# Designing a nanobody against a Kitasatospora TIR domain-containing protein

The target is a TIR domain-containing protein from Kitasatospora, possibly one domain of it: MPAIFVNYRTGDQEAVAALLDHGLSYRFGSERVFRASKSIAPGSRYPQELIAGVRNCAVLLAVVGPRWFDVQGRDGRPAVEDPEDWPRREIAEAFAVGALVIPVLVGDTPRLRPERLPEPLAALADCQHRRLDLRTSHTDLTRIADELAALIPELAAHDTAVR

The starting binder is a nanobody, numbered sequentially along its chain as the target is: DVQLQESGGGSVQAGGSLTLSCTASGLVSGILLAGWYRQAPGKERELIATIWQDGTLHYKDSVQGRFIITRDNTGDNTKSTVTLQMNRLKPEDTAVYYCNTISVAREKDTWGQGTRVTVSS

Modelled complex:
């Protein structure tokens, strides 16, 4: 079953990830939307479930807000530069399995540039992005949902907006 | 920090009405949407009604025409009350109802503790 995987960074823009989860679940059913990018407790089975979720998705939406590059990992360096960073690993896995990857840039967040990205994520800069402005969040989310329905026939088949 | 306080649950006979209330306090000016979910015993939590920042309303088909979501925007930006008027209640509406908000001022969505609604036949 194709799924939408909502990827985001804790400390960046969790509200937009929650908003996407809510609005896309309304359009396509909650069973087709996964929200990821949480830290997983040691000894938990959550890492396996997160990777399986990415591997089974048709599309990964990568939420990139104004703090995406600035959130620090445990060693005080940017979290995105850590190979063990979960938001980074999920995006890299989506590329590895050939899922569609769409960066969702929040507000005035600058376009992604390959020289600013770690190598496993460099392709993110080549992806067609979409913007979500908090002042027009319902309208922007609706546009994203309409495009997903156009790109993914199974989502269109379950789309509450055509009923 | 936004805190949610739910009220208005209880027991009612089929065909009756109940009104649920959810008061958000704290930094409420950045609320992007608010809504109500419910969870019946042994079932997954389901979204039933939403009110967006721009006033757009969404309803699940099973409650459309019976439930009315509204938001009371008093002149005080420190509180916002979201109300769910539930009419013509059916036994299948029996569930724990949860208020939910999504705010730009917070890094995650906020959930109420739940209020139980029981509809007897």
């Amino acid at each position: 079953m194709p799924a939408i995987f909502v990827n985001y960074r804790t400390g960046d823009q969790e509200a937009v990830a929650a908003l996407l989860d809510h609005g896309l679940s309304y359009r396509f059913g909650s069973e087709r939307v996964f929200r990821a990018s949480k830290s997983i407790a040691p000894g938990s089975r959550y890492p396996q479930e997160l990777i399986a979720g990415v591997r089974n998705c048709a599309v990964l939406l990568a939420v990139v807000g104004p703090r995406w590059f600035d959130v620090q990992g445990r060693d005080g360096r940017p979290a995105v530069e850590d190979p063990e960073d979960w938001p980074r690993r999920e995006i890299a896995e989506a590329f590895a399995v050939g899922a569609l990857v769409i960066p969702v840039l929040v507000g005035d967040t600058p376009r992604l540039r390959p020289e600013r990205l770690p190598e496993p994520l460099a392709a993110l800069a080549d992806c067609q992005h979409r913007r979500l402005d908090l002042r027009t969040s319902h309208t922007d989310l609706t546009r994203i949902a309409d495009e997903l329905a156009a790109l993914i026939p199974e989502l269109a088949a379950h789309d509450t907006a055509v009923r | 920090d936004v805190q949610l306080q739910e009220s208005g649950g209880g027991s009612v006979q089929a065909g009756g009405s109940l009104t649920l209330s959810c008061t958000a306090s704290g930094l409420v000016s950045g609320i992007l949407l608010a809504g109500w979910y419910r969870q019946a015993p042994g079932k997954e939590r389901e979204l039933i009604a939403t009110i967006w920042q721009d006033g757009t309303l969404h309803y699940k088909d099973s409650v459309q025409g019976r439930f009315i979501i509204t938001r009371d925007n008093t002149g005080d930006n420190t509180k916002s009350t979201v109300t769910l008027q539930m009419n013509r209640l059916k036994p299948e509406d029996t569930a724990v109802y949860y208020c939910n908000t999504i705010s730009v001022a917070r890094e995650k969505d906020t959930w109420g503790q739940g209020t139980r609604v029981t509809v007897s036949s």

All structures here, and all judgments of whether an edit strengthens, weakens or preserves binding, are computed rather than measured.

1. Give a verdict on leucine in place of Ser103 and tryptophan in place of Asp109, both in the binder's CDR3 loop: tighter, looser, or the same binding? Much looser, by prediction. Asp109 lies against the target's Ala18 and forms a salt bridge with its Arg35. Tryptophan still reaches Ala18, but has no charge to offer the arginine. Ser103 only grazes the target's Ala15, and leucine finds no lasting contact, while the neighboring Val104 leaves the target's Leu134. The broken salt bridge is a plausible cause, though the two edits cannot be judged apart. The starting design remains the running best.

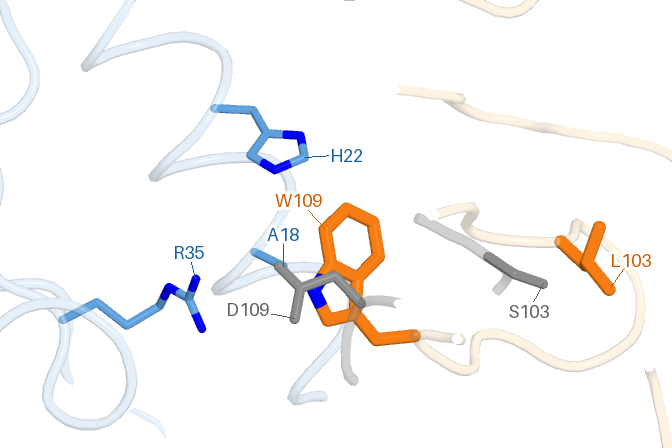
Tryptophan in place of Asp109 and leucine in place of Ser103, with old side chains in gray, new ones in orange and the target's Ala18, His22 and Arg35 in blue. Each close-up shows one of several predicted models, with close polar atoms joined by dashes; the description keeps to bonds found in a majority of the models.

2. How would binding shift if the binder took on glutamate in place of Asp109? It is predicted to strengthen. Glutamate keeps both the contact with the target's Ala18 and the salt bridge to Arg35, on a side chain one carbon longer. The binder settles into a different position, where its framework Tyr37 hydrogen-bonds to the target's Asp21 and Arg35, and its Leu47 meets the target's Ser25. Binder Leu33 leaves the target's Leu19, and binder Glu107 no longer sits near the like charge of the target's Glu14. The extra reach may let the salt bridge hold while the rest of the binder seats more comfortably. Glu109 is carried forward in the new running best.

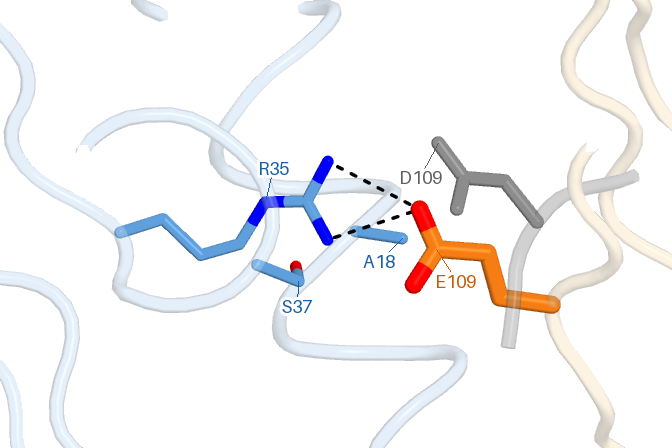
Glutamate in place of Asp109, with the target's Ala18, Arg35 and Ser37.

3. Suppose arginine in place of Thr50 were introduced into the binder's CDR2. What would happen to binding? It is expected to weaken. Thr50 both rests against the target's His22 and hydrogen-bonds to it, whereas arginine only bonds to that residue's backbone. The binder moves, and its Leu47 loses His22 while its Tyr37 loses the bonds to Asp21 and Arg35. Fresh contacts, including binder Ile102 with His22 and binder Asp54 with the target's His138, do not compensate. A long, charged side chain seems a poor substitute where a short one fits closely against the histidine. Thr50 stays.

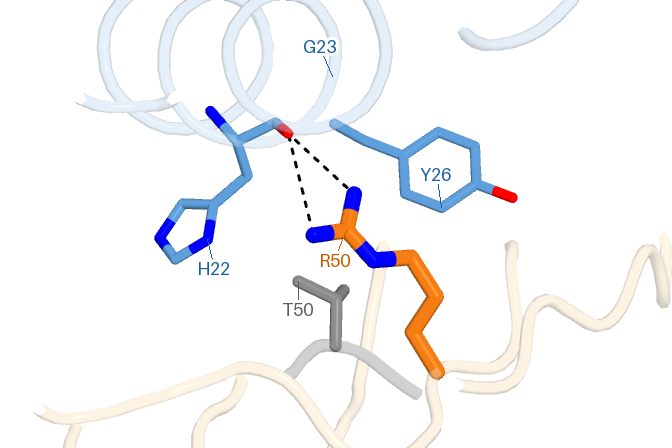
Arginine in place of Thr50, with the target's His22, Gly23 and Tyr26.

4. What is the verdict on tyrosine in place of the binder's Thr50, together with histidine in place of its Ile102 in CDR3? Predicted binding is far looser. The candidate cannot be placed on the target with confidence, so there are no new contacts to read. In the running best, Thr50 holds the target's His22, and Ile102 covers a nonpolar helical patch of Ala15, Ala18 and Leu19. A large ring may crowd the first site, and a polar ring may suit the second badly, but either or both could be responsible. Neither edit is kept.

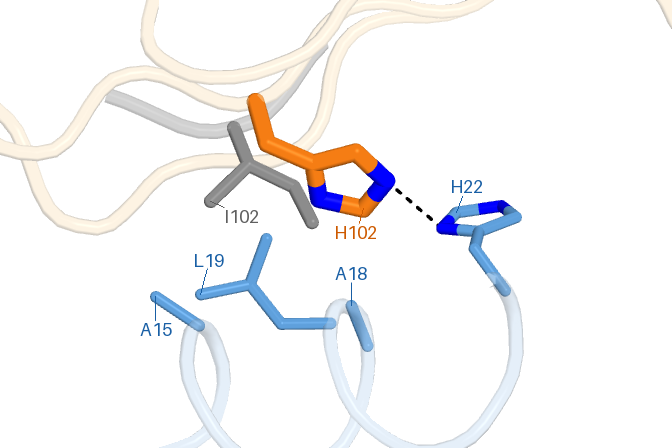
Histidine in place of Ile102, with the target's Ala15, Ala18, Leu19 and His22.

5. How would binding respond to leucine in place of Arg106 and glutamine in place of Glu107, both in CDR3? It would probably not shift, according to the prediction. Position 106 makes no lasting contact with either side chain. In the running best, Glu107 hydrogen-bonds to the target's Gln13, touches Leu134 and forms a salt bridge with Arg67. Glutamine, similar in shape but neutral, retains only the contact and bond with Gln13. Binder Tyr37 also gives up its bonds to Asp21 and Arg35, while binder Leu47 gains the target's Tyr26. The Arg67 salt bridge therefore looks dispensable, at least in this pairing. The running best is unchanged.

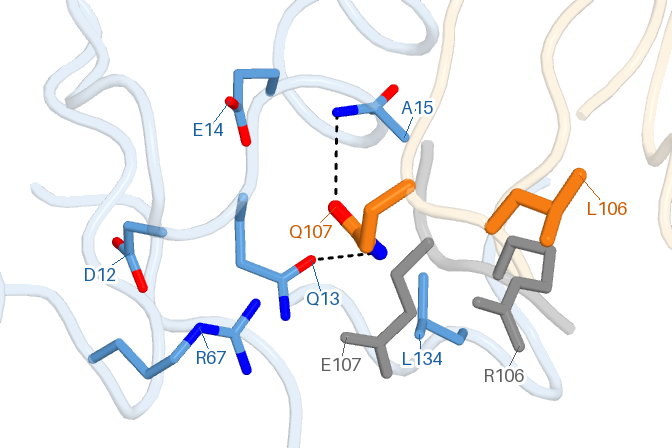
Glutamine in place of Glu107 and leucine in place of Arg106, with target residues including Gln13, Arg67 and Leu134.

6. Suppose the binder received valine in place of His58, in CDR2, and tyrosine in place of Glu107. What would follow? Modelled binding falls sharply. Valine preserves His58's contact with the target's Tyr26 and adds one with His138. Tyrosine, however, abandons the target's Gln13, Arg67 and Leu134 and lies against Glu14, and the whole binder repositions. Since the candidate with glutamine at 107 holds up without the salt bridge, the bulky ring or the lost Gln13 bond is a likelier culprit than the lost charge. Valine may also contribute. Both edits are dropped.

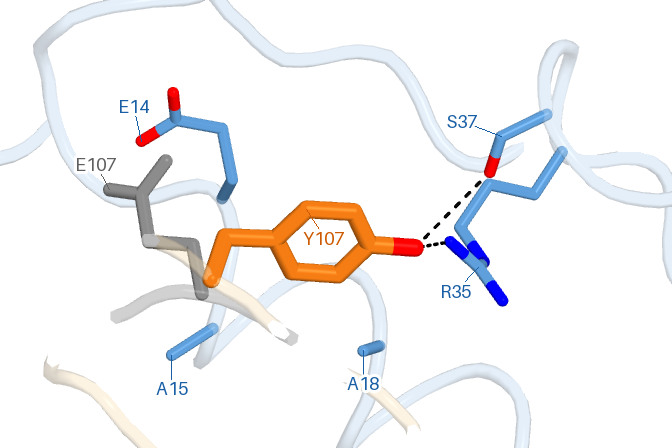
Tyrosine in place of Glu107, with the old binder laid onto the new pose and target residues including Glu14, Ala15 and Ala18.

7. Is binding tighter, looser or the same with aspartate in place of the binder's Asn100, in CDR3? About the same, as computed. Asn100 hydrogen-bonds to the target's His22, and aspartate does likewise. The two side chains are nearly identical in size, and both can accept a hydrogen bond, so the added charge appears to bring little here. The running best keeps Asn100.

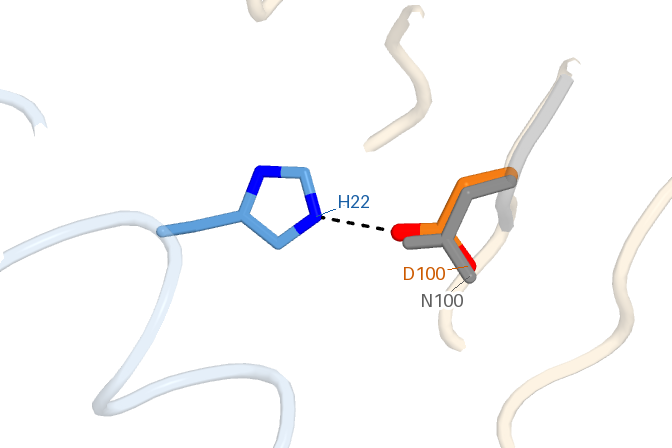
Aspartate in place of Asn100, with the target's His22.

8. How would binding change with tyrosine in place of Leu32, in the binder's CDR1? The prediction is for little change. Leu32 touches the target's Leu19. Tyrosine maintains that contact and reaches the target's Ser137 with a hydrogen bond, and binder Leu33 returns to Leu19 as well. These additions bring no clear benefit, perhaps because a new hydrogen bond must first displace bonds to water. The site evidently has room for a ring, but Leu32 stays.

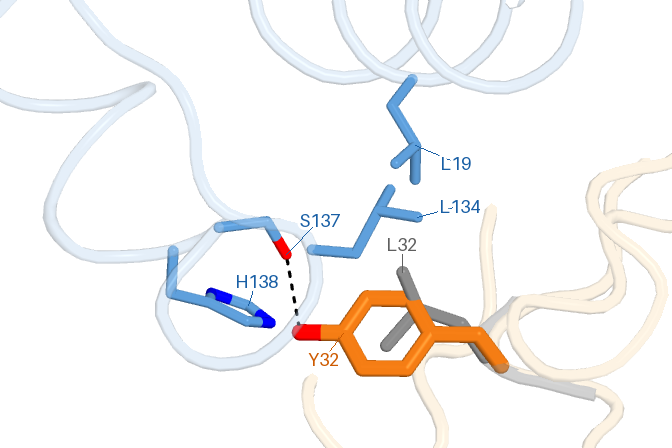
Tyrosine in place of Leu32, with the target's Leu19, Leu134, Ser137 and His138.

9. Suppose glutamine in place of Asp54 were introduced into CDR2. What would happen to binding? It is predicted to weaken. Asp54 hydrogen-bonds to the target's His138, while the longer, neutral glutamine makes no persistent contact. The loss spreads: binder Trp52 and Thr56 both come away from His138, and binder Leu47 leaves the target's Ser25. This suggests that an acidic group facing His138 helps hold the loop against that part of the target. Asp54 is retained.

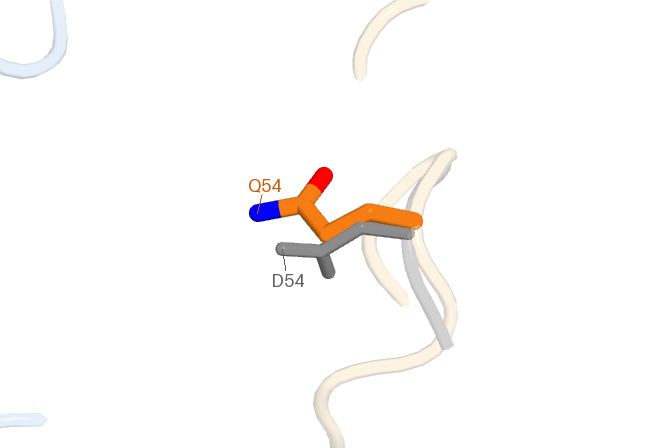
Glutamine in place of Asp54, with the old binder laid onto the new pose and no target residue close enough to be drawn.

10. Give a verdict on threonine in place of the binder's Leu33, in CDR1, and glutamine in place of its Glu109: tighter, looser, or the same? Much looser, in the model. Leu33 lies against the target's His22, and the smaller threonine touches Leu19 instead. Glutamine has glutamate's length without its charge, so the salt bridge disappears and it merely brushes the target's Ala18, His22 and Arg35. Both candidates that neutralize position 109 fare badly, which points to a need for an acid there, although each carries a second edit. The running best stands.

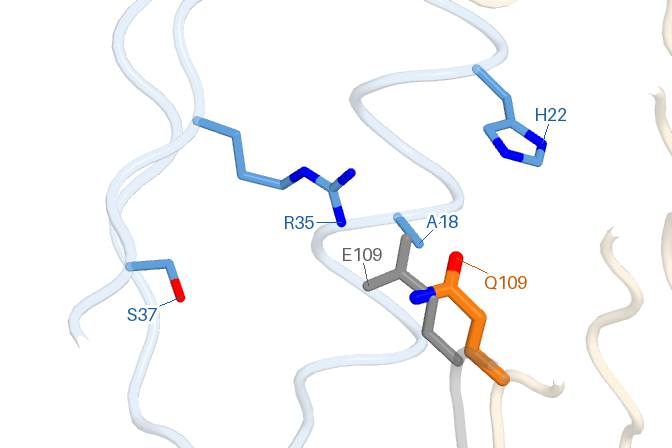
Glutamine in place of Glu109, with the target's Ala18, His22, Arg35 and Ser37.

11. How would binding shift if the binder took on valine in place of Thr50 and leucine in place of Ile102? It is expected to weaken greatly. Valine is about the size of threonine and still touches the target's His22, but lacks the hydroxyl needed to hydrogen-bond to it. Leucine branches farther from the backbone than isoleucine, and it keeps the target's Ala15 and Leu19 but misses Ala18. Binder Leu47 also loses a backbone hydrogen bond to the target's Ser30. Such conservative edits causing so large a drop suggests an exacting fit at one or both sites. Neither is adopted.

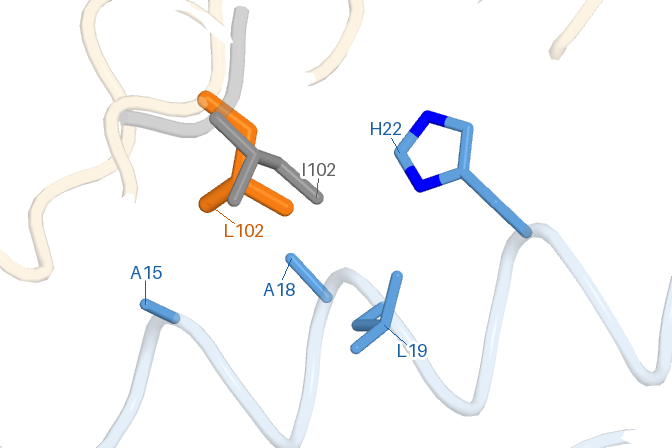
Leucine in place of Ile102, with the target's Ala15, Ala18, Leu19 and His22.

12. Suppose the binder carried glutamate in place of His58 and asparagine in place of Ser103. What would become of its binding? It is predicted to improve. Glutamate keeps the contact with the target's Tyr26 and adds a hydrogen bond to His138, as binder Asp54 gives up its own. Binder Leu47 also gains Tyr26. Binder Tyr37 loses its bonds to Asp21 and Arg35, so these seem inessential. Neither serine nor asparagine at 103 holds a steady contact, making Glu58 the likelier source of the gain, though it is not tested alone. Both edits join Glu109 in the new running best.

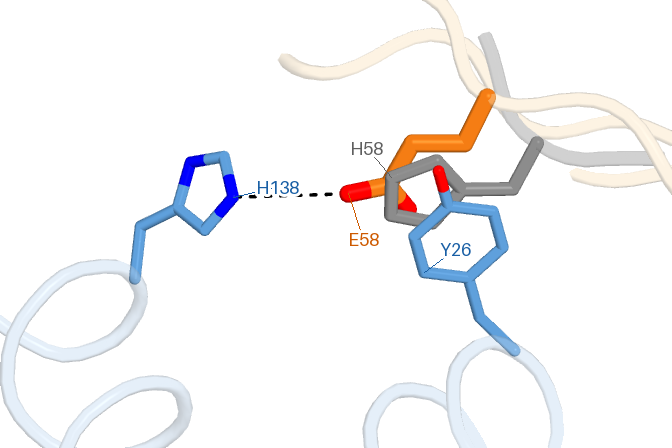
Glutamate in place of His58, with the target's Tyr26 and His138.

13. Tighter, looser or the same with lysine in place of the binder's Leu33 and tryptophan in place of its Glu107? Far looser, by computation. No reliable bound arrangement emerges, so only the old contacts offer clues. Lysine puts a charge where leucine meets the target's His22, and tryptophan puts a large ring where glutamate bonds to the target's Gln13 and Arg67. The result echoes the candidate with tyrosine at 107, but lysine could be just as much to blame. Both edits are discarded.

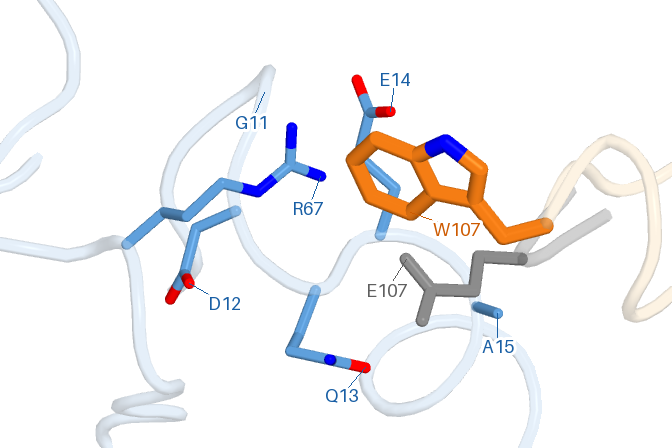
Tryptophan in place of Glu107, with target residues including Gln13, Glu14 and Arg67.

14. How would binding shift with tyrosine in place of Leu33 and histidine in place of Trp52, in CDR1 and CDR2 respectively? The model expects it to weaken. Tyrosine keeps the target's His22 and adds Leu19. Trp52 spans the target's Leu19, His138 and Leu141, whereas the smaller histidine reaches only His138. Binder Leu32 also loses Leu19, and binder Leu47 loses Ser25 and Ser30. Hydrogen bonds gained from binder Asp54 to His138 and binder Glu109 to His22 do not make up the difference. Reduced cover over the target's leucines is a reasonable explanation, though tyrosine's share is unknown. The running best stays as it is.

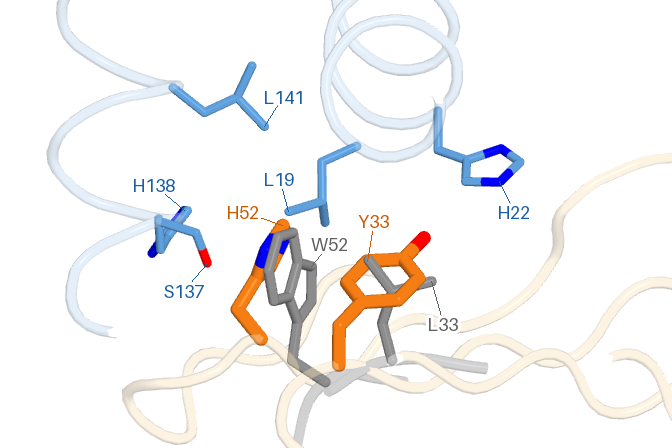
Histidine in place of Trp52 and tyrosine in place of Leu33, with the target's Leu19, His22, Ser137, His138 and Leu141.

15. Suppose asparagine in place of Thr50 and methionine in place of Ile102 were introduced into the binder. What would happen? Predicted binding drops steeply. Asparagine is polar, yet it fails to reproduce threonine's hydrogen bond and only skims the target's His22 and Tyr26. Methionine keeps Ala18 and Leu19 and adds Ala15. Elsewhere, binder Leu47 loses His22, Trp52 loses Leu141 and Glu58 loses its bond to His138, despite gains by binder Asp54, Glu109 and Trp111. With the nonpolar patch still covered, suspicion falls on position 50, though methionine is not cleared. Neither edit is kept.

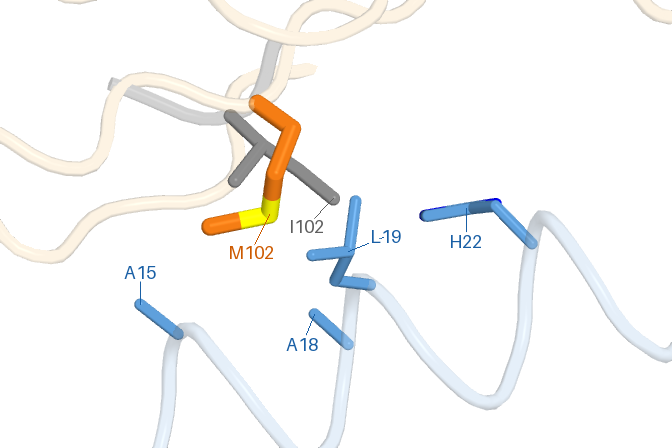
Methionine in place of Ile102, with the target's Ala15, Ala18, Leu19 and His22.

The best design overall is candidate 12, which carries Glu58, Asn103 and Glu109. Its interface is modelled with confidence, and it is predicted to bind far better than the start.

Its sequence is: DVQLQESGGGSVQAGGSLTLSCTASGLVSGILLAGWYRQAPGKERELIATIWQDGTLEYKDSVQGRFIITRDNTGDNTKSTVTLQMNRLKPEDTAVYYCNTINVAREKETWGQGTRVTVSS

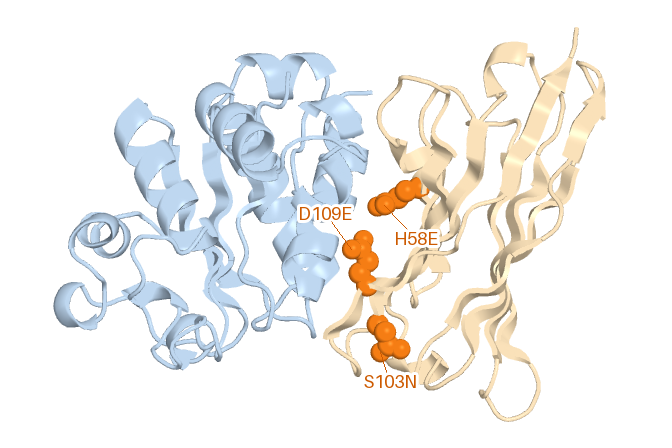
The whole final complex, with the target in pale blue, the binder in pale orange and the side chains that differ from the start as orange spheres.

The predictions favor a binder that fits closely around the target's His22, using Leu33, Tyr37, Leu47 and Thr50. Position 50 seems to need threonine's small size and hydroxyl together, since every candidate replacing it fares worse, although only arginine is tried alone. Beside this site, nonpolar side chains cover the target's helices: Ile102 on Ala18 and Leu19, Leu32 on Leu19, and the broad Trp52 across Leu19, His138 and Leu141. Position 32 also accepts tyrosine. Candidates changing Leu33, Trp52 or Ile102 all lose ground, but always with a second edit present.

Around that core, the predictions favor acids in particular places. Glutamate suits position 109, facing the target's Arg35, better than aspartate does. An acid near the target's His138 also appears useful, supplied by Asp54 or, in the best design, by Glu58. Binder Asp61 pairs with the target's Arg163, though its value is untested. Position 107 appears to want a slim polar side chain that bonds to the target's Gln13, with its charge optional. What the predictions suggest avoiding is neutralizing position 109 or 54, placing an aromatic ring at 107, shrinking Trp52, and disturbing the fit of Thr50 and Ile102.